The target is a glycosyltransferase 2-like domain-containing protein from Nonlabens.

Target sequence: MIAVIVPCYNEEKRLKVSAFKEFIKANGKYHFFFVDDGSTDETYQMLYDNFYEDSRSNIIKADFNLGKGEAIRFAISKIPHQSFHYLAFIDADLEIPLDQLIELEKAFYSIPDTIAGLSIRIEIGNKKSSLVRRVGSSMIRKISSKLIGFSVPIRDTQCGCKMFSVRILDVFKEPFISSWLFDIEIILRIRNKYDKEGQSIRQIPLRKLNSVDGKINYKAAAILKLTQQLNKIRRCYN

Starting nanobody, numbered sequentially along the chain: QVQLVESGGGLVQPGRSLRLSCAASGYPIRGLELAWYRQAPGKQRELVASIFNGGLARYADSVKGRFTISRDNGKNTVYLQMNSLKPEDTAVYYCNVNGLDYWGQGTQVTVSS

Computed backbone of the complex, before any changes:
């Protein structure tokens, strides 16, 4: 059995409910945990109305907006880990299709000693979309790679679909220090506790990406805050 | 609104069993995470067990193997079967629907010889 955490914040009118229902119906080993992360709209009621009869769908409610990383930790603290082999999270907007969960799962079966699967947005052979993702993405990738220090660099730390063996879920035990870069913290905790060389972490390319192009305009204040958070992470984990 | 009424508490000798019930009214429990908490005198309220819609359950380490949480969605009720009771299980037991800040009066469980 596989647990899937879907953090939801103000998703009342935009959650693609039919896509989740179709996936759940077709894939009986997947159990979904939708986390209402302290929404200010009717997200909780919408989740309830659509999923209350499905025994493989569950709703977790946070009292206030924790942020994505802490919402995932909160859900992990409630899920009975012994009932599952793997635990994943995926963004609610399905920019990353649900079928990516199947691709991550395959890595755990086909490659011995796999403890984590990371989705990566860098598609081999797709040349049209890479030109619109520019300096900011490249800089973050380079800094993250140096910070982590694996000989095979992690190509994309920030992709919103990841899967883990339940054996390593204690890397979620302590609060994250960064709301924006908790994905890097997960990888660093795995490195420090389970996999110093990164040989048990798999990087799985997306088959399809539904997102708009990566036109990200970084403001100076956002870049400064990002740099400060990376420095805090470096000091805490290295 | 949602009302939660706990029952089934009492005074029992160590090693005996009790079954707690929590009847909900005003809102269906189907689809919701349900939990039992307990609070001993002078201590903070602590999670005892929780159960998801599909029957997946989680237990505090101190009760694992002795207590069993269950639900009956048709009766709008959650249960706690407490076996092999110990003096340290003495507390007021409360049921809770996750995501709702509602606590009934609770039911007293006293384990004493």
């Amino acid at each position: 059995m596989i647990a899937v955490i879907v953090p939801c914040y103000n998703e009342e009118k935009r959650l693609k409910v039919s896509a989740f229902k179709e996936f759940i119906k077709a894939n009986g080993k997947y159990h979904f945990f939708f986390v209402d992360d302290g929404s200010t709209d009717e997200t909780y009621q919408m989740l309830y109305d659509n999923f209350y009869e499905d025994s493989r769908s569950n709703i977790i409610k946070a009292d206030f907006n924790l942020g994505k990383g802490e919402a995932i930790r909160f859900a992990i603290s409630k899920i009975p880990h012994q009932s599952f082999h793997y635990l994943a999270f995926i963004d609610a907007d399905l920019e990353i299709p649900l079928d990516q969960l199947i691709e991550l799962e395959k890595a755990f079966y086909s490659i011995p000693d796999t403890i984590a699967g990371l989705s990566i947005r860098i598609e081999i052979g797709n040349k049209k979309s890479s030109l619109v993702r520019r300096v900011g993405s490249s800089m973050i990738r380079k800094i993250s790679s140096k910070l982590i220090g694996f000989s095979v660099p992690i190509r994309d730390t920030q992709c919103g679909c990841k899967m883990f063996s339940v054996r390593i879920l204690d890397v979620f035990k302590e609060p994250f220090i960064s709301s924006w870069l908790f994905d890097i913290e997960i990888i660093l905790r795995i490195r420090n506790k389970y996999d110093k060389e990164g040989q048990s972490i798999r990087q799985i390319p997306l088959r399809k990406l539904n997102s708009v192009d990566g036109k990200i305009n970084y403001k100076a204040a956002a870049i400064l805050k990002l740099t400060q958070q990376l420095n805090k992470i470096r000091r805490c984990y290295n | 609104q949602v009302q939660l009424v706990e029952s089934g508490g009492g005074l029992v000798q160590p090693g005996r069993s009790l079954r707690l019930s929590c009847a909900a009214s005003g809102y269906p429990i189907r689809g919701l995470e349900l939990a039992w908490y307990r609070q001993a005198p002078g201590k903070q309220r602590e999670l005892v067990a929780s159960i998801f819609n599909g029957g997946l359950a989680r237990y505090a380490d101190s009760v694992k193997g002795r207590f069993t949480i269950s639900r009956d969605n048709g009766k709008n009720t959650v249960y706690l079967q407490m076996n092999s009771l110990k003096p340290e299980d003495t507390a007021v037991y409360y049921c809770n629907v996750n995501g709702l800040d509602y606590w009934g009066q609770g039911t007293q469980v006293t384990v004493s010889s």

Every structure and every effect on binding described here is a computer prediction, not a measurement.

## Positions 30 and 58

What's the likely effect of R30N/R58Y?

Likely a large loss in binding, so the starting design remains the parent sequence, the best so far on which each variant is built. Binder R30 lies against target Y52 and E53, while binder R58 hydrogen-bonds to the backbone of target S77 and K78. The variant has no reliable docked position, and either swap could be responsible.

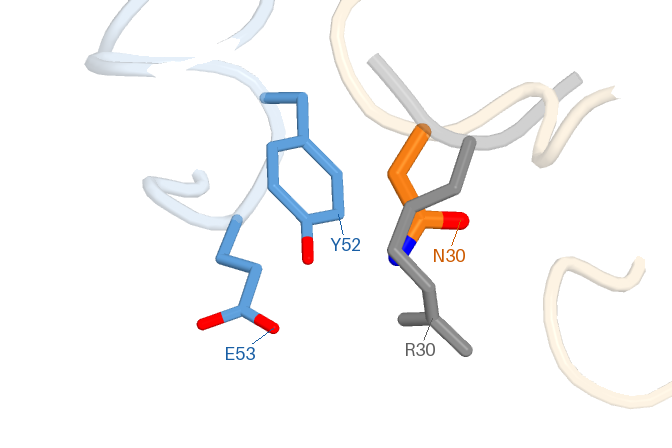
R30N beside target Y52 and E53, with the old side chain gray, the new one orange and target residues blue. Here and below, any dashes link polar atoms that lie close in one sampled model; the text goes by what most predictions agree on, which may be fewer bonds.

## Positions 33 and 54

Does the E33D/G54D variant bind more tightly or more loosely than the parent sequence?

Far more loosely, by prediction. Binder E33 forms a salt bridge with target K78, and binder G54 grazes target S55 and N58. No dependable complex emerges after the swaps. A shorter acid at 33 may fall short of the lysine, or there may be no room for a side chain at 54.

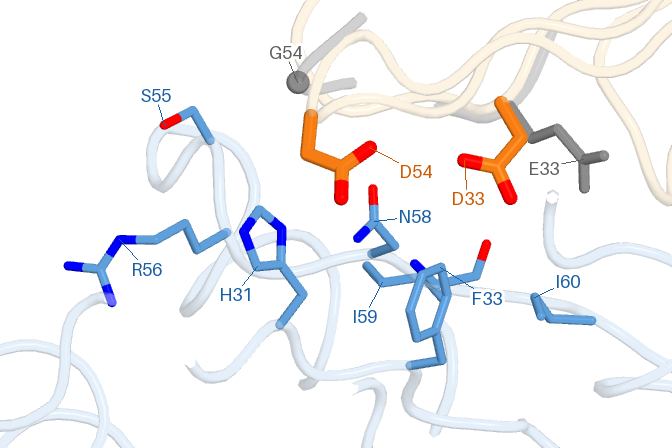
E33D/G54D laid onto the earlier design's pose, near target H31, F33, S55 and N58.

## Positions 52 and 58

True or false: with F52L/R58N, the binder no longer binds as well as the parent sequence?

True, it is predicted to bind far less well. Binder F52, in CDR2, nestles among target F33, N58, I60, K78 and P80. Leucine may fill this partly hydrophobic site poorly, and asparagine at binder position 58 may not reach the target backbone. The variant's placement is too uncertain to check either idea.

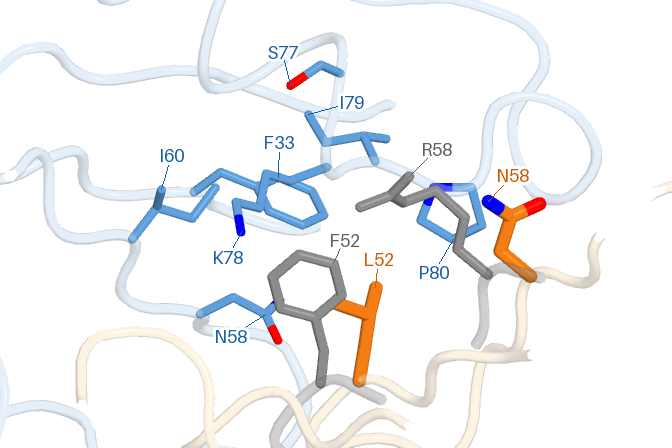
F52L/R58N with target F33, N58, I60 and S77 to P80.

## Positions 30 and 99

Does R30Y/G99E give the target a stronger partner than the parent sequence?

No, a much weaker one is expected, with no clear way of docking. The binder trades the flexible arginine beside target Y52 and E53 for a ring, and gains an acid where its G99 brushes target K61. That nearby opposite charge is evidently not enough to make the pair work.

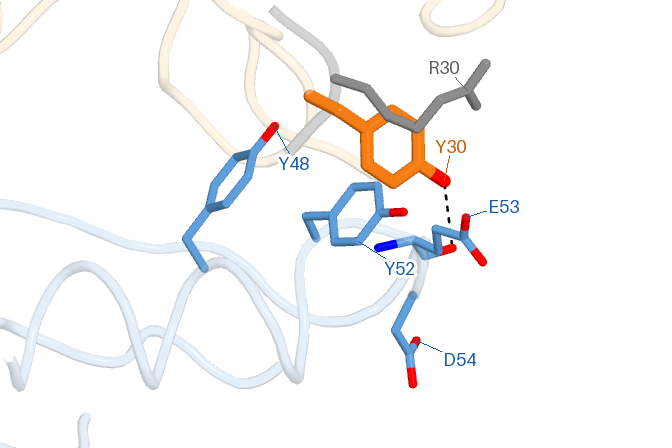
R30Y with target Y48, Y52, E53 and D54.

## Positions 30 and 58 again

Verdict on R30K/R58K?

Beneficial for predicted binding, and this variant becomes the parent sequence. Binder K30 keeps the arginine's backbone hydrogen bond to target Y48 and its packing against Y52 and E53, and adds a salt bridge to E53. Binder K58 still bonds to the backbone of target S77, but loses its contacts with target K78, including a close approach of two positive charges. The new salt bridge, reduced repulsion or both may explain the gain.

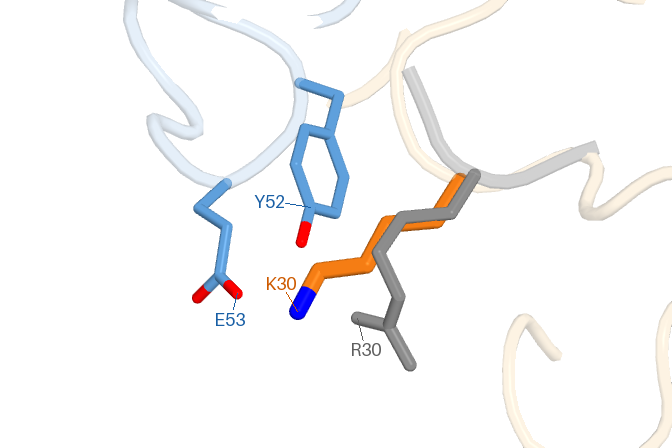
R30K with target Y52 and E53.

## Positions 27 and 52

How does Y27F/F52Y alter the way the binder recognises the target?

Modelled recognition worsens sharply. Binder Y27 rests on target Y48, whereas phenylalanine there makes no lasting contact. Tyrosine at binder position 52 gains a hydrogen bond to the backbone of target K78 but loses touch with target I60. One ring sheds a hydroxyl as the other acquires one, and their costs cannot be separated.

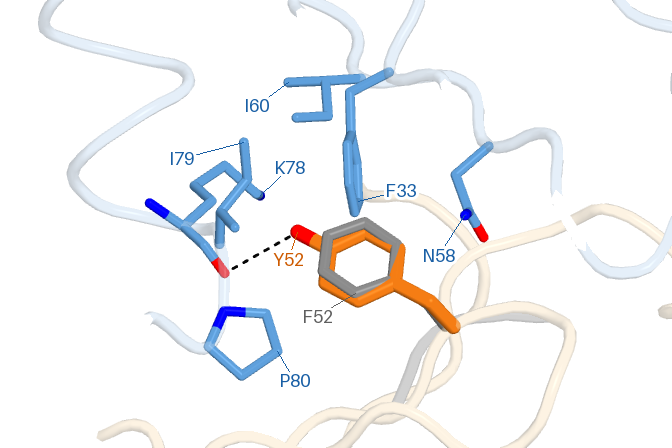
F52Y among target F33, N58, I60, K78, I79 and P80.

## Position 31

What's the likely effect of G31K?

Likely a gain in binding, and the swap is carried forward. Binder G31, in CDR1, only skims target Y48 and Y52. Lysine lays its long chain against target Y48, F51, Y52 and I59, and hydrogen-bonds to the backbones of F51, D54 and S57 and the side chain of S57. Its own backbone pairs with that of target I59.

The site seems to suit a hydrocarbon stalk with a positive tip that donates hydrogen bonds. The loop also adjusts: binder Y27 moves from target Y48 to Y44, binder P28 picks up target Y44, and binder K30 gives up its bonds to target Y48 and E53.

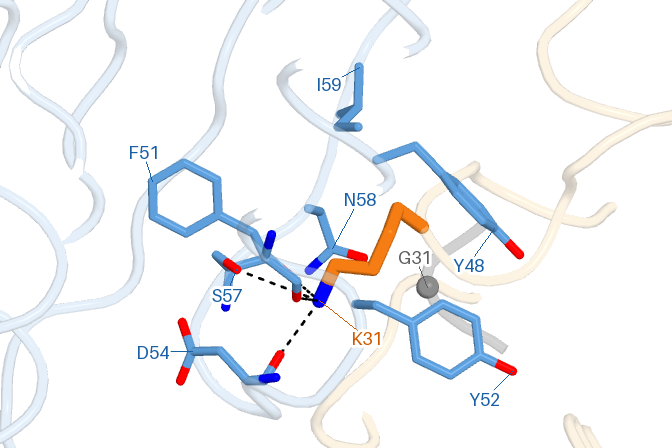
G31K among target Y48, F51, Y52, D54, S57 and I59.

## Positions 55 and 100

Would G55D/L100D hold the target more tightly or more loosely than the parent sequence does?

Much more loosely, the prediction says. Binder G55 has no stable contact with the target, and binder L100 only just reaches target D63. The variant cannot be placed reliably, and these sparse contacts don't explain why. Glycine may allow a CDR2 turn that aspartate disturbs.

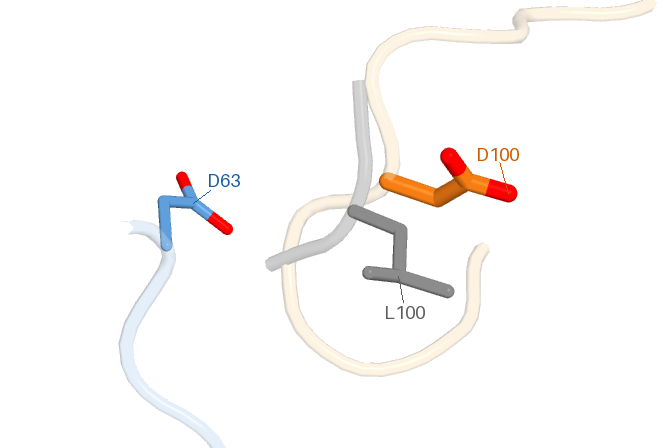
L100D beside target D63.

## Positions 28 and 100

True or false: with P28G/L100D, the binder no longer binds as well as the parent sequence?

False; it is predicted to bind better, and both swaps are kept. Binder G28 loses proline's packing against target Y44 and Y48 but retains the backbone hydrogen bond to Y44. Binder Y27 leaves target Y44 to lie against Q45 and Y48 and hydrogen-bond to D49, perhaps because glycine frees the loop.

Binder D100 sits near target D63, a pairing of like charges with no obvious benefit. Its acceptance here suggests that the previous variant suffers from G55D, alone or in combination.

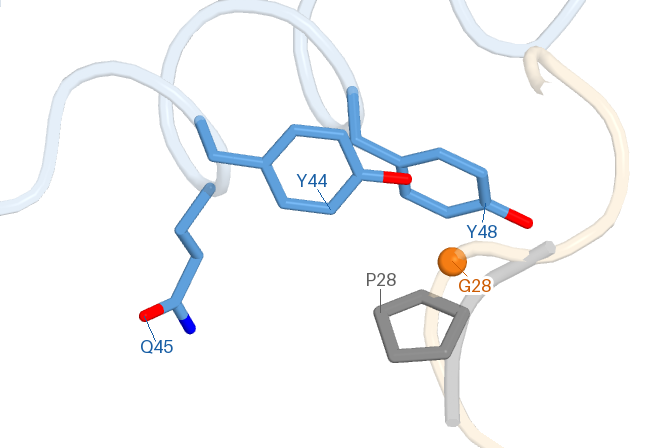
P28G with target Y44, Q45 and Y48.

## A ring at position 31

Could K31Y give the target a stronger partner than the parent sequence?

No, the computed partner is far weaker and finds no convincing position on the target. A rigid, uncharged ring probably cannot follow lysine's path past target Y48 and Y52 or replace its hydrogen bonds to target F51, D54 and S57.

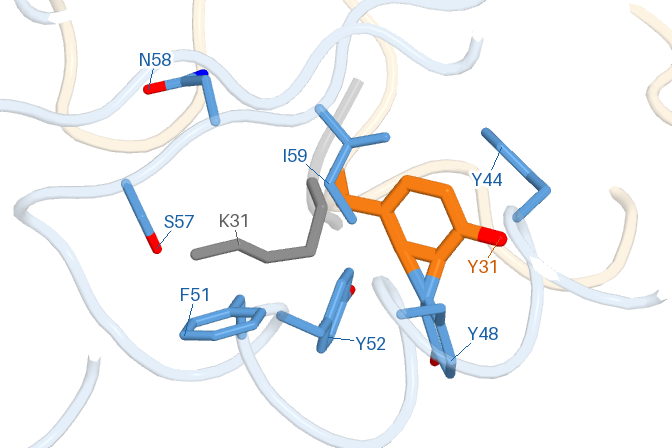
K31Y with target Y44, Y48, F51, Y52, S57 and I59.

## Position 29

Verdict on I29Y?

Highly detrimental to predicted binding, leaving the docking unresolved. Binder I29 makes only glancing contact with target Y48, so lost contacts don't account for the result. The isoleucine may instead support the shape of CDR1 in a space too small for tyrosine.

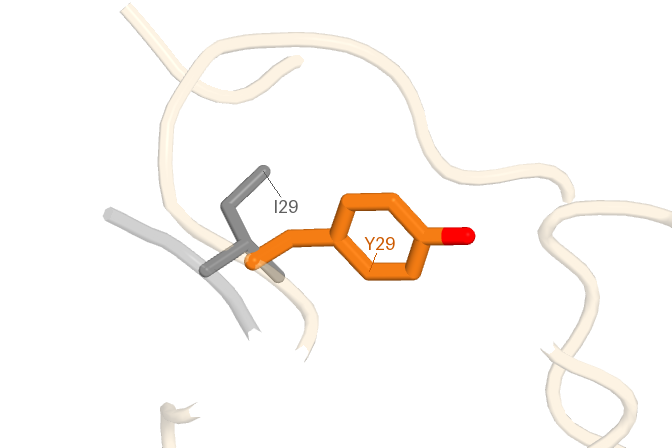
I29Y, with no target residue close enough to be drawn.

## Positions 31 and 99

How does K31R/G99S change recognition of the target?

Predicted recognition becomes much worse. Arginine at binder position 31 still bonds to the target backbone, from F51 to D54, but lacks lysine's bonds to target S57 and its packing against Y48, F51 and I59. Binder Y27, G28 and K30 each lose a hydrogen bond too.

New bonds from binder S99 to target K78 and binder N98 to target Y44 do not compensate. Arginine's broader tip may fit poorly, though the serine could share the blame.

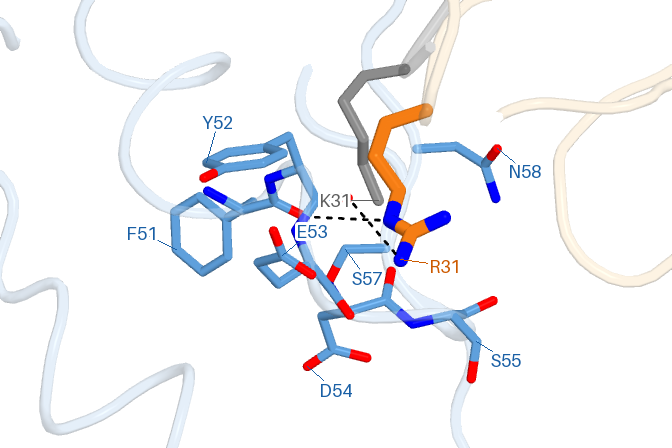
K31R with target F51 to S55, S57 and N58.

## Positions 31 and 52

What's the likely effect of K31E/F52I?

Likely a large loss in binding, with no trustworthy complex to inspect. Both of the binder's most extensively engaged residues change at once. Glutamate would offer a negative charge to target backbone oxygens that suit lysine, and isoleucine lacks the flat ring that lies against target F33, I60 and P80.

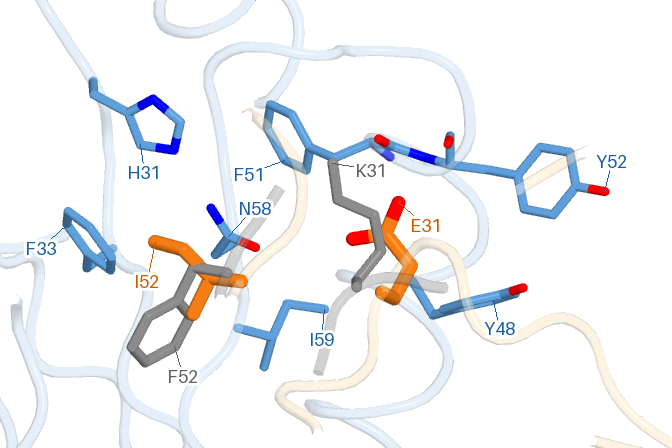
K31E/F52I laid onto the earlier design's pose, near target F33, Y48, F51, Y52, N58 and I59.

## Position 54

Does the G54N variant bind more tightly or more loosely than the parent sequence?

Far more loosely in the prediction, and its placement is uncertain. Binder G54 scarcely meets target H31 and S55, so there is little direct contact to lose. Together with the earlier variant containing G54D, this suggests that the CDR2 turn needs glycine's small size or backbone freedom.

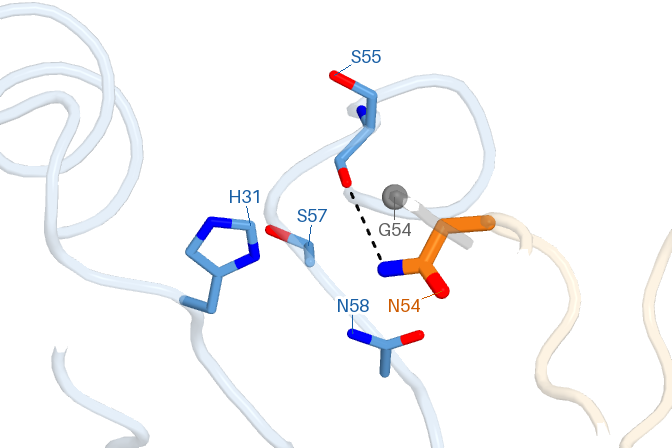
G54N with target H31, S55, S57 and N58.

## Positions 30 and 31

True or false: with K30R/K31G, the binder no longer binds as well as the parent sequence?

True; restoring these two starting residues greatly weakens modelled binding. Binder R30 makes a salt bridge with target E53, and binder G31 pairs with the backbone of target Y52 and I59. However, the site that lysine 31 fills is vacated, and binder Y27 loses target Q45, Y48 and D49. Since G31K helps on its own, its reversal probably explains at least part of the loss.

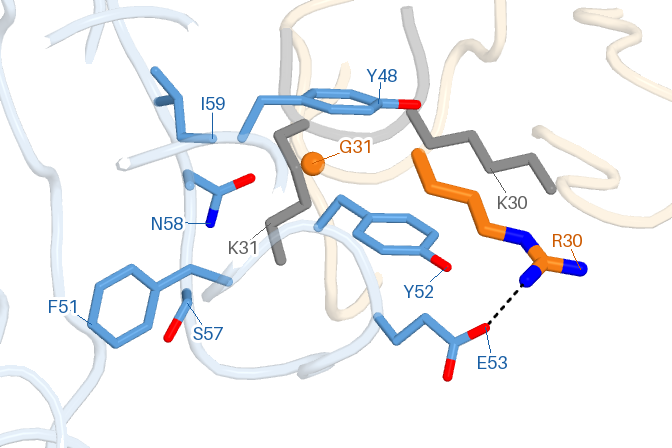
K30R/K31G with target Y48, F51, Y52, E53, S57 and I59.

## Positions 28 and 32

Does G28K/L32M offer the target a stronger partner than the parent sequence?

No, a far weaker one is predicted. The backbone hydrogen bond from binder position 28 shifts from target Y44 to Y48. Binder L32 presses against target Y44 and I59, whereas methionine merely brushes Y44. Binder K30 and E33 gain contacts, but binder Y27 again loses its hold on the target helix, suggesting that one or both swaps unseat CDR1.

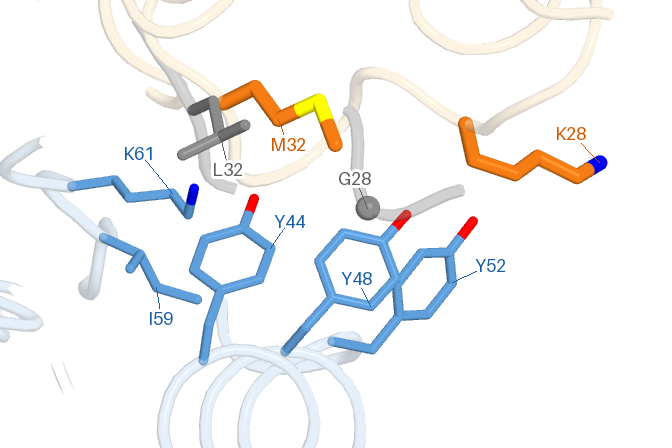
G28K/L32M with target Y44, Y48, Y52, I59 and K61.

## Position 30

Verdict on K30V?

Strongly detrimental to computed binding. Binder K30 lies along target Y48 and Y52 and hydrogen-bonds to Y52, while valine hardly reaches that residue, presumably because it is too short. Farther away, binder K58 loses its bond to the backbone of target K78, and binder N98 lets go of target K61.

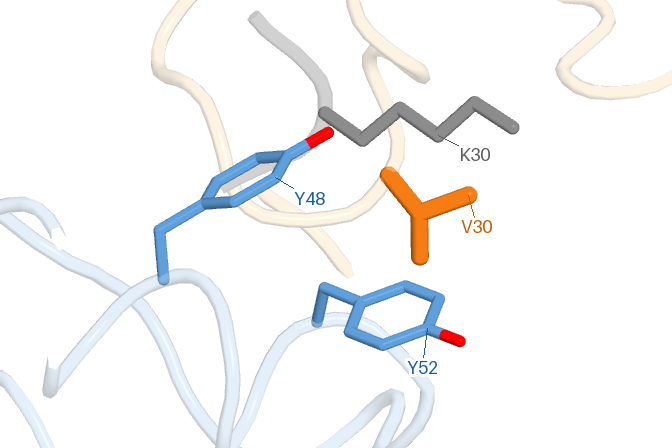
K30V with target Y48 and Y52.

## What the target wants

The best design overall is the P28G/L100D variant, which carries P28G/R30K/G31K/R58K/L100D relative to the start. It is predicted to bind far better than the starting nanobody, with a confidently modelled interface.

Final sequence: QVQLVESGGGLVQPGRSLRLSCAASGYGIKKLELAWYRQAPGKQRELVASIFNGGLAKYADSVKGRFTISRDNGKNTVYLQMNSLKPEDTAVYYCNVNGDDYWGQGTQVTVSS

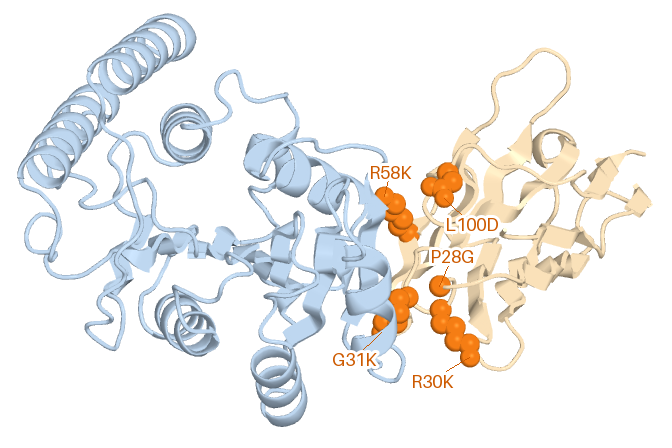
The whole final complex, with the target pale blue, the binder pale orange and side chains that differ from the start as orange spheres.

The predictions favor two anchors on the binder. One is lysine at 31, slim enough to pass target Y48 and Y52 and bond to the backbone beyond. The other is phenylalanine at 52, set against target F33, I60 and P80, although its replacements are tested only alongside other swaps.

Around these, they favor lysines at binder positions 30 and 58, reaching target Y52 and the backbone of target S77 and K78 respectively, and glutamate at 33 opposite target K78. Binder Y27, G28 and L32 offer the target's Y44 to D49 stretch a hydrogen-bonding ring, a flexible backbone and a hydrophobic side chain. Binder N53, L56 and N98 add contacts but are never varied.

The predictions argue against tyrosine at binder positions 29 or 31, a short branched residue at 30, and side chains at 54 and probably 55. Even mild-looking swaps at the anchors appear in variants with large predicted losses, so shape and reach seem to matter as much as charge.